Interviewer: What is the target?

Designer: It is a DUF1893 domain-containing protein from a Synergistaceae bacterium, or possibly one domain of it.

Interviewer: And the site?

Designer: It spans helices, a short strand and loops, with hydrophobic side chains beside a largely acidic stretch. Both the complex structures and the effects on binding come from computation, with nothing measured.

Interviewer: The target sequence is: MMVKDELTVPNDVIQRARSIIAAGEAGCILIKDGHITDIEKGRGLSPLMGLYRKKGNKLEGAFVVDKVVGKAAAMLCVCAGAKGVFAELISLPAAEYLKDRRIPRSWAELSVNIKNRQGDGICPMESSVLDEEDPQAGLKKICDTLEKIKKLETIKEL

The starting design, a 63-residue minibinder, is: NEVDLEELEKEVKRLFNENGVALDDEDEEIVKIGRQQFKKSGSREDLEIFARYMRRRARRRAQ

The two are predicted to dock like this:
């Protein structure tokens, strides 16, 4: 049996998801069975991690629409069992990681790496996983990095 | 530290040929993107990541 339907999503649904993200109303959107099922606000990896941690792991079986997909986001998608990814911007490491894991991916723009907001260096989250290949080890590094960021924010509040 | 972008493209094609594989349409597109980005920014990090992942692509298909 061909699994064609698991690998395709109607283009109009993808474009609707992209419009919602472009309007600043979401950081990440999930599509299941041709329908938008989740709209998550937030920046960076936060909306994907939130969807992963929710009861029942909402990423499993989902087609993910996101603004920026680096290798960290790609590794999380693999761990979670996502069925495909569309990114406005994808990094070369992310594109190759998803291809190695046979997760369909498409993009509006590809970049050799994900830059920080100022464009003068590589994204710190990306640096933390660039040399990692194992999805579970990558997830641990992602979680450790997010925890460091949270601790630094807590210290500044004191 | 300037890198000749045409020499980089030739090196990628040579690497693929040495692994017994040809560039497919996606490989060609990625090379174009690399050339465009290196024109705008000559970051050594970018070149190292590009070379790493192009070599990875060649090896994947040689297996």

How do they meet?

Designer: The binder's second helix lies against the target's L92 and L110 to V112. Its third runs from the target's N113 and K115, past P93 and L130, to the acids E96, D100, D131 and E133. This design is the current lead until a mutant improves on it.

Interviewer: What happens with S43->A + R60->K?

Designer: The pair is predicted to be strongly deleterious. Loop position 43 only grazes the target's K115 either way. In the third helix, R60 forms salt bridges with the target's E96 and D100, while lysine keeps only D100. That loss may matter, but neither substitution is isolated.

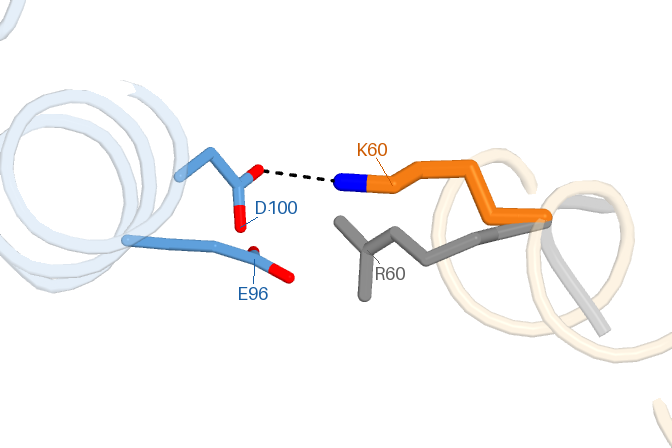
R60->K near target E96 and D100, with the old side chain gray, the new one orange and target residues blue. Throughout, dashed lines are the polar contacts of just the one model drawn; some don't hold up in repeat predictions, and the text doesn't count them.

Interviewer: And E26->D + Q37->R, both in the second helix?

Designer: This mutant is predicted to be strongly deleterious, and its placement is unreliable. In the current lead, E26 pairs with the target's R105, and Q37 hydrogen-bonds to the backbone of target L110 and V112. Aspartate's shorter reach or arginine's bulk could be responsible.

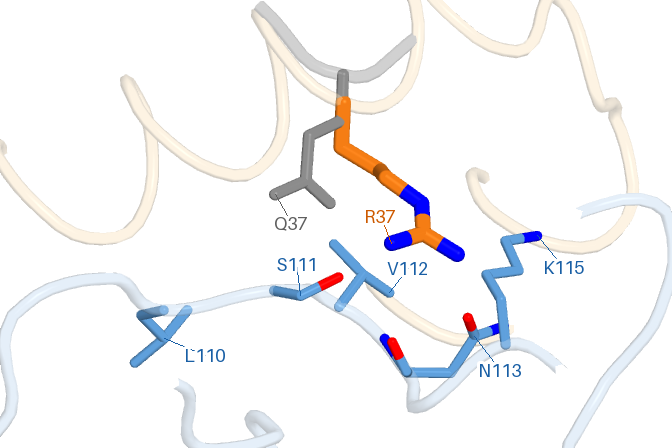
Q37->R on the earlier pose, beside target L110, S111 and V112.

Interviewer: What about E45->A in the third helix?

Designer: It is predicted to be deleterious. Glutamate rests against the target's I122, whereas alanine just brushes G121, and the binder shifts. The longer side chain may help seat this end of the helix in the current lead.

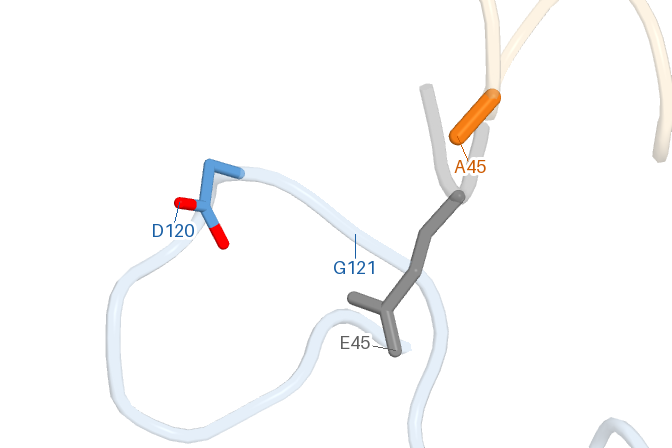
E45->A near target D120 and G121.

Interviewer: How does D46->Q + I49->P fare, in the same helix?

Designer: The combination is predicted to be deleterious. D46 hydrogen-bonds to the target's N113 and pairs with K115; uncharged glutamine merely leans on K115. I49 nestles among target P93, V112, N113 and L130, while proline touches I122 instead in a shifted pose. Either loss could contribute.

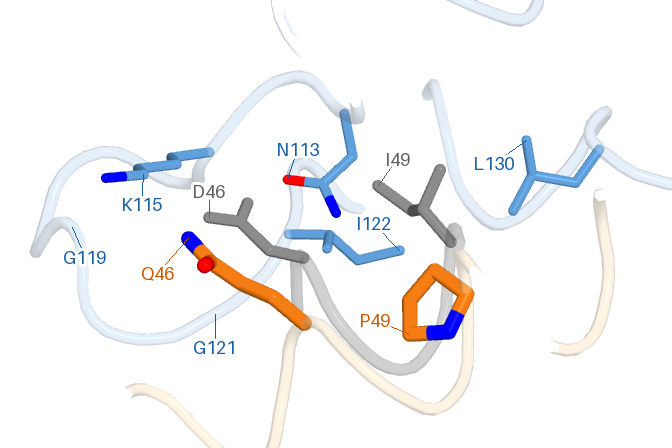
D46->Q + I49->P among target N113, K115, I122 and L130.

Interviewer: What does R52->L do, a turn further along?

Designer: That is predicted to be strongly deleterious. Arginine forms a salt bridge with the target's D131, but leucine finds no stable partner and the binder moves. The position seems to need reach and positive charge.

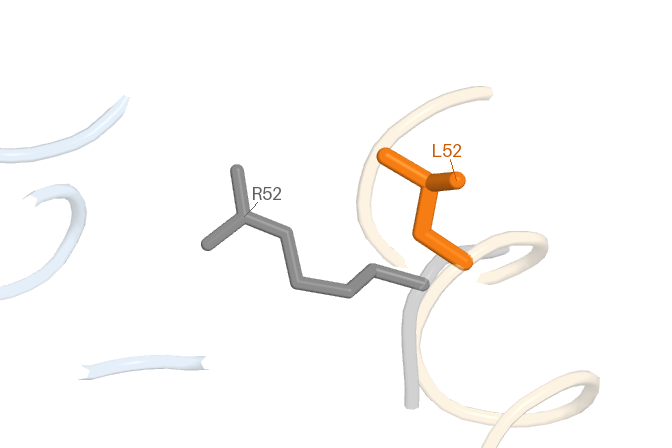
R52->L, with no target residue close enough to be drawn.

Interviewer: And Q37->W + R60->K?

Designer: Together they are predicted to be strongly deleterious, with no dependable model of the complex. Tryptophan cannot reproduce glutamine's paired donor and acceptor against the target's strand, and may crowd it. The lysine at 60 could share the blame.

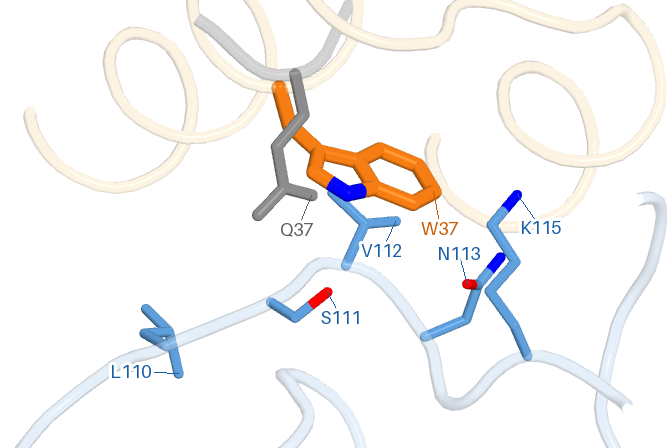
Q37->W beside target L110, S111 and V112.

Interviewer: What about reversing a charge with E26->K?

Designer: The reversal is predicted to be strongly deleterious, and the binding pose becomes uncertain. E26 sits between the target's like-charged E96 and its salt-bridge partner R105. Lysine might suit the former, but could be repelled by R105 and nearby K99.

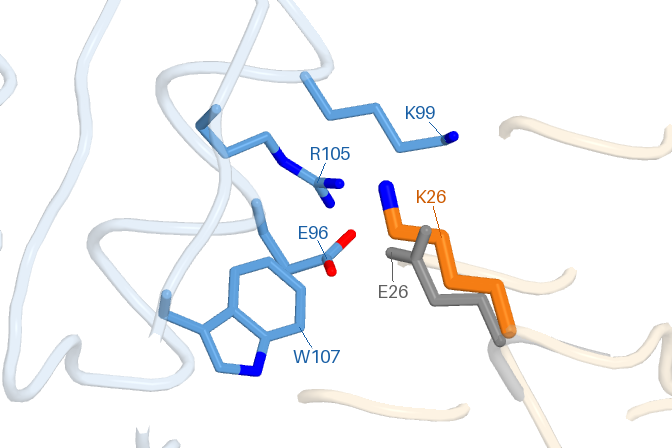
E26->K on the earlier pose, near target E96, K99 and R105.

Interviewer: What comes of I33->R + G34->R in the second helix?

Designer: These are predicted to be strongly deleterious, leaving no trustworthy pose. I33 lies against the target's L110, and G34 skims V112. Two long, charged side chains probably fit poorly on that hydrophobic surface, though their effects cannot be separated.

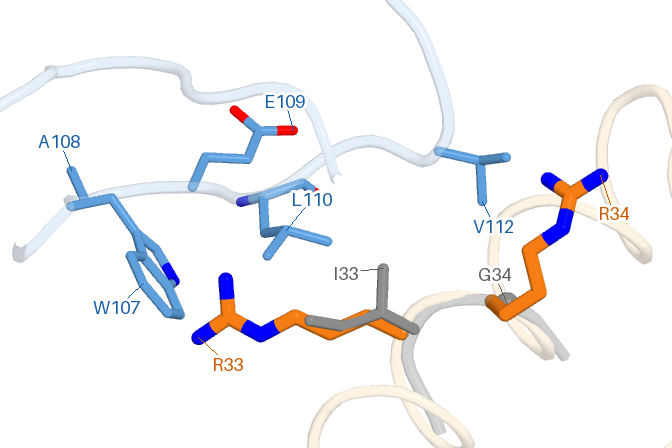
I33->R + G34->R on the earlier pose, facing target L110 and V112.

Interviewer: And I49->P alone?

Designer: By itself it is predicted to be strongly deleterious. Isoleucine's packing gives way to a glancing touch on the target's N113, and the pose shifts. Proline also lacks a backbone NH and may distort the helix. The contacts don't explain why adding D46->Q softens the penalty.

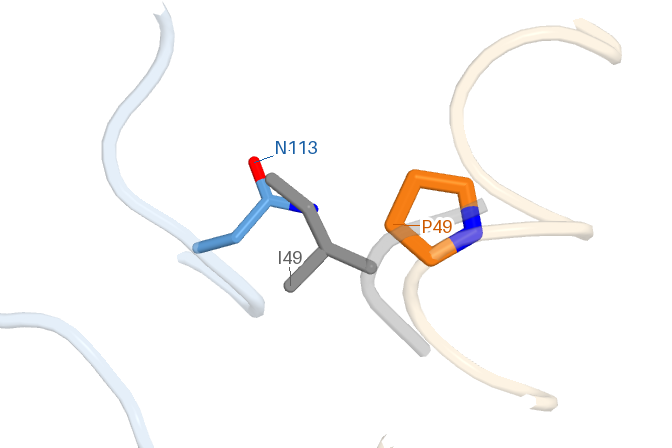
I49->P beside target N113.

Interviewer: How about E26->R?

Designer: It is predicted to be strongly deleterious. Arginine trades the salt bridge with the target's R105 for one with E96, but lies against positively charged K99. Elsewhere, the binder's I49 loses target P93. A new salt bridge apparently cannot pay for the accompanying disruption.

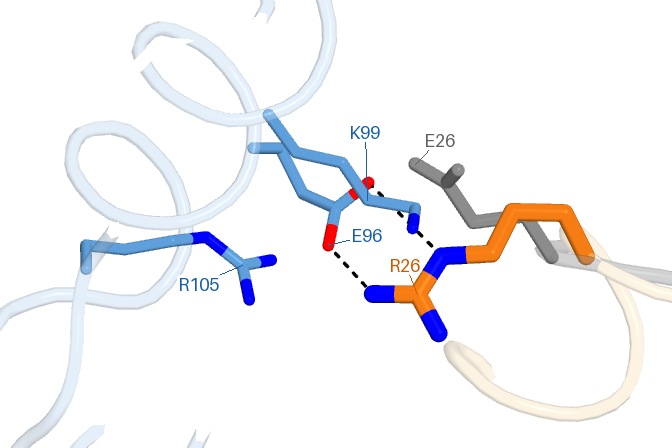
E26->R among target E96, K99 and R105.

Interviewer: What about E45->D + R57->K, which preserve both charges?

Designer: This third-helix pair is predicted to be deleterious. Aspartate still meets the target's I122, but lysine gives up arginine's salt bridge with target E96 and sits near like-charged K99. The binder's F38 and F50 also leave target V112. Position 57 looks the likelier cause, without being isolated.

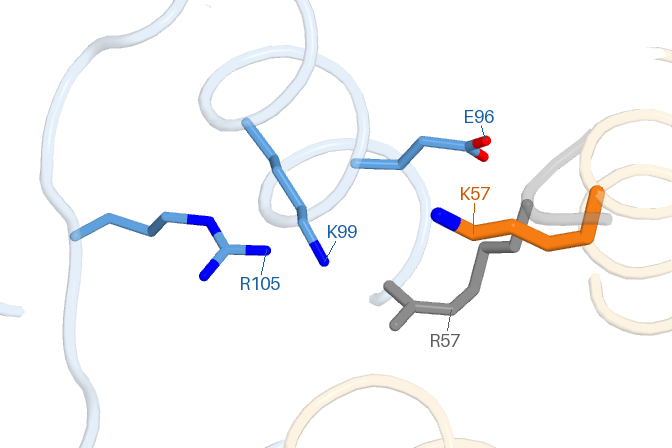
R57->K near target E96, K99 and R105.

Interviewer: And I33->F + R60->K?

Designer: That mutant is predicted to be neutral, so the current lead stays. Isoleucine touches the target's L110, while phenylalanine also covers M2, S111 and V112 in a shifted pose. K60 keeps the salt bridges with target E96 and D100. A gain at one position might mask a cost at the other.

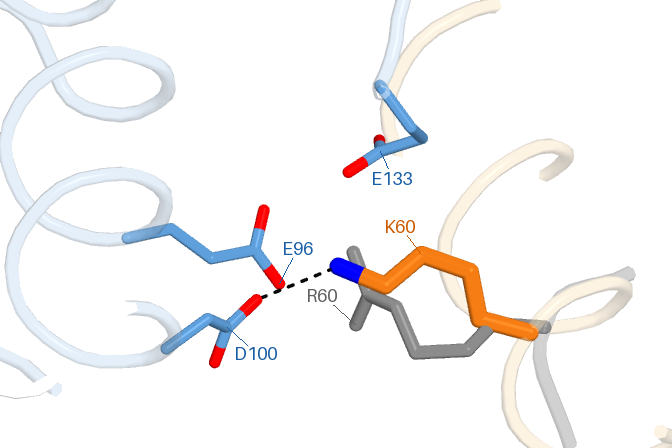
R60->K near target E96, D100 and E133.

Interviewer: What happens with D46->S + I49->K?

Designer: They are predicted to be strongly deleterious. Serine retains the hydrogen bond to the target's N113 but loses the K115 salt bridge. Lysine touches target I114 and L130, abandoning P93 and V112 as the binder shifts. Both changes plausibly hurt, one removing a paired charge and the other putting charge among hydrophobic residues.

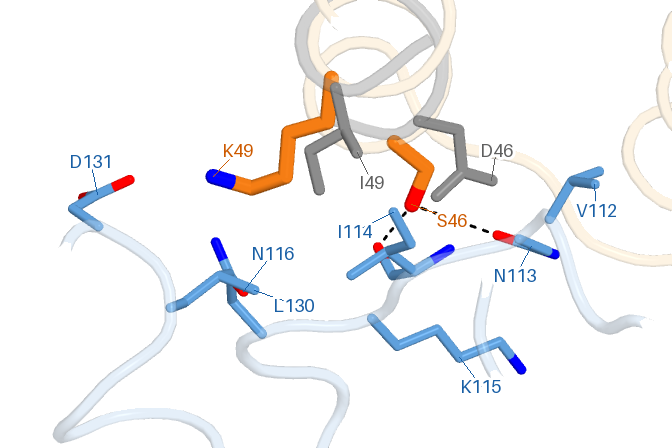
D46->S + I49->K near target V112, N113, K115 and L130.

Interviewer: And Y53->F + R60->K, both in the third helix?

Designer: The effect is predicted to be neutral. Despite a shift in pose, phenylalanine covers the target's L92, P93 and E96 as tyrosine does, and K60 pairs with E96 and D100. The ring at 53 seems to matter more than its hydroxyl.

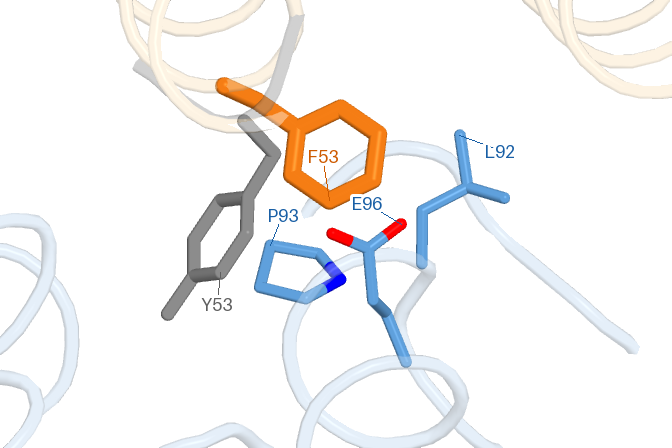
Y53->F against target L92, P93 and E96.

Interviewer: What does I49->F do?

Designer: It is predicted to be beneficial, and this mutant becomes the current lead. Phenylalanine keeps isoleucine's contacts with the target's P93, V112, N113 and L130 and extends to I122 and E126, probably filling the hollow better. The binder's R52 gains hydrogen bonding to target S127. Its E26 loses target R105, so that salt bridge appears dispensable here.

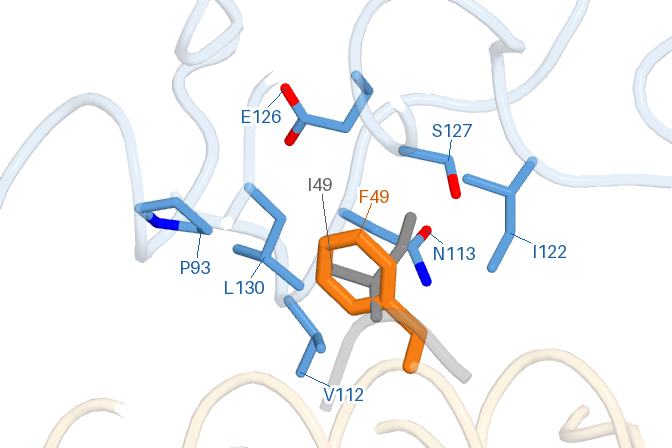
I49->F among target P93, V112, N113, I122, E126 and L130.

Interviewer: From there, what about F49->Y + R52->F?

Designer: The pair is predicted to be strongly deleterious. Tyrosine loses the target's V112 and E126. F52 lies against target L130 and D131 but cannot make arginine's salt bridge or its hydrogen bonds to S127. That fits the leucine result at 52, though tyrosine's hydroxyl may also cost something.

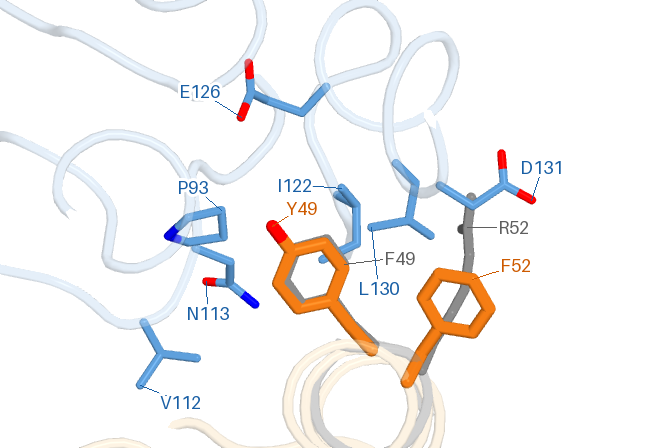
F49->Y + R52->F near target V112, E126, L130 and D131.

Interviewer: And R52->N?

Designer: Asparagine is predicted to be strongly deleterious too. Arginine engages the target's S127, L130 and D131, while this short, uncharged replacement holds no lasting contact. Polarity alone seems insufficient.

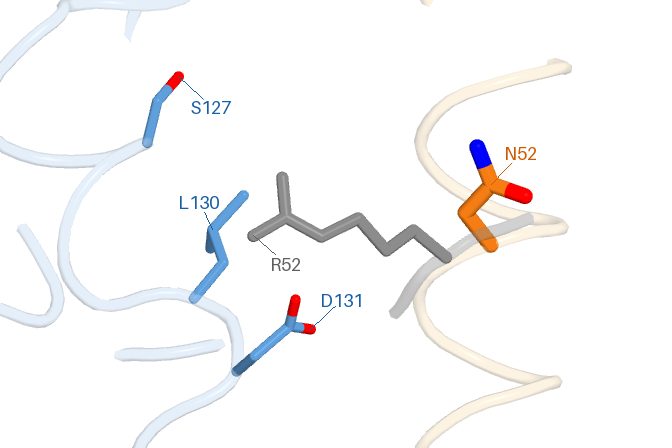
R52->N near target S127, L130 and D131.

Interviewer: What about I33->F + E45->A?

Designer: This mutant is predicted to be beneficial and becomes the current lead, with F49 retained. I33 now touches the target's L92, and phenylalanine adds M2, L110, S111 and V112. Alanine keeps the contact with target I122 that it loses in the starting background. The broader ring is a plausible source of the gain, but neither substitution is isolated in this lead.

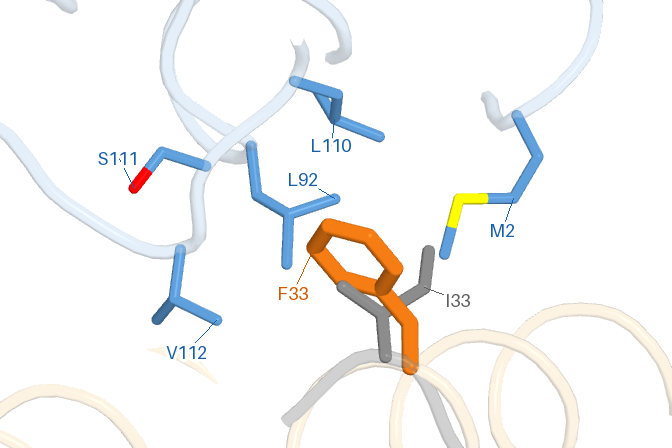
I33->F against target M2, L92, L110, S111 and V112.

Interviewer: Which design is best overall?

Designer: The one carrying I33->F + E45->A + I49->F. It is predicted to be strongly beneficial relative to the start, with a confidently modelled interface. Its sequence is: NEVDLEELEKEVKRLFNENGVALDDEDEEIVKFGRQQFKKSGSRADLEFFARYMRRRARRRAQ

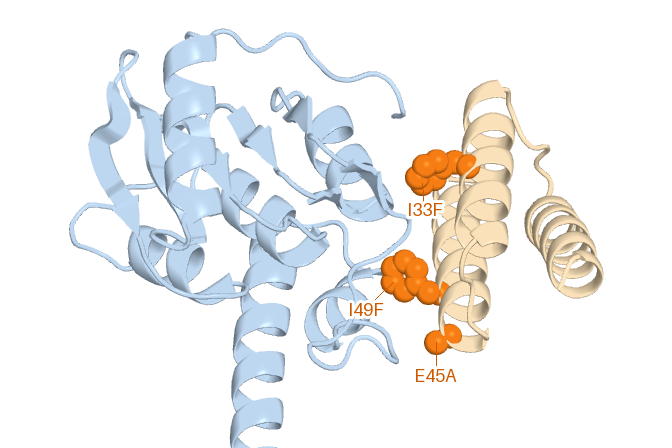
The final complex, with the target pale blue, the binder pale orange and side chains that differ from the start as orange spheres.

Interviewer: So what does this target want from a binder?

Designer: The predictions favor aromatic packing flanked by long, positive side chains. Phenylalanine at binder position 49, between the target's P93, V112, I122 and L130, is the best-supported gain. Phenylalanine also suits 33, over the target's strand, and 53 accepts tyrosine or phenylalanine against target L92 and P93.

They favor arginine at 52, reaching the target's S127 and D131, where every replacement fares badly. The binder's R56, R57 and R60 meet target E96, D100 and E133, and lysine at 60 is tolerated in some combinations. Keeping Q37 against the target's strand and D46 beside its N113 and K115 looks sensible, though that evidence comes from paired substitutions. Alanine at 45 depends on context.

They disfavor positive charge at 26, where the final glutamate pairs with the target's K99, and proline at 49. Less certainly, they also argue against charge at 33, 34 or 49 and bulkier side chains at 37.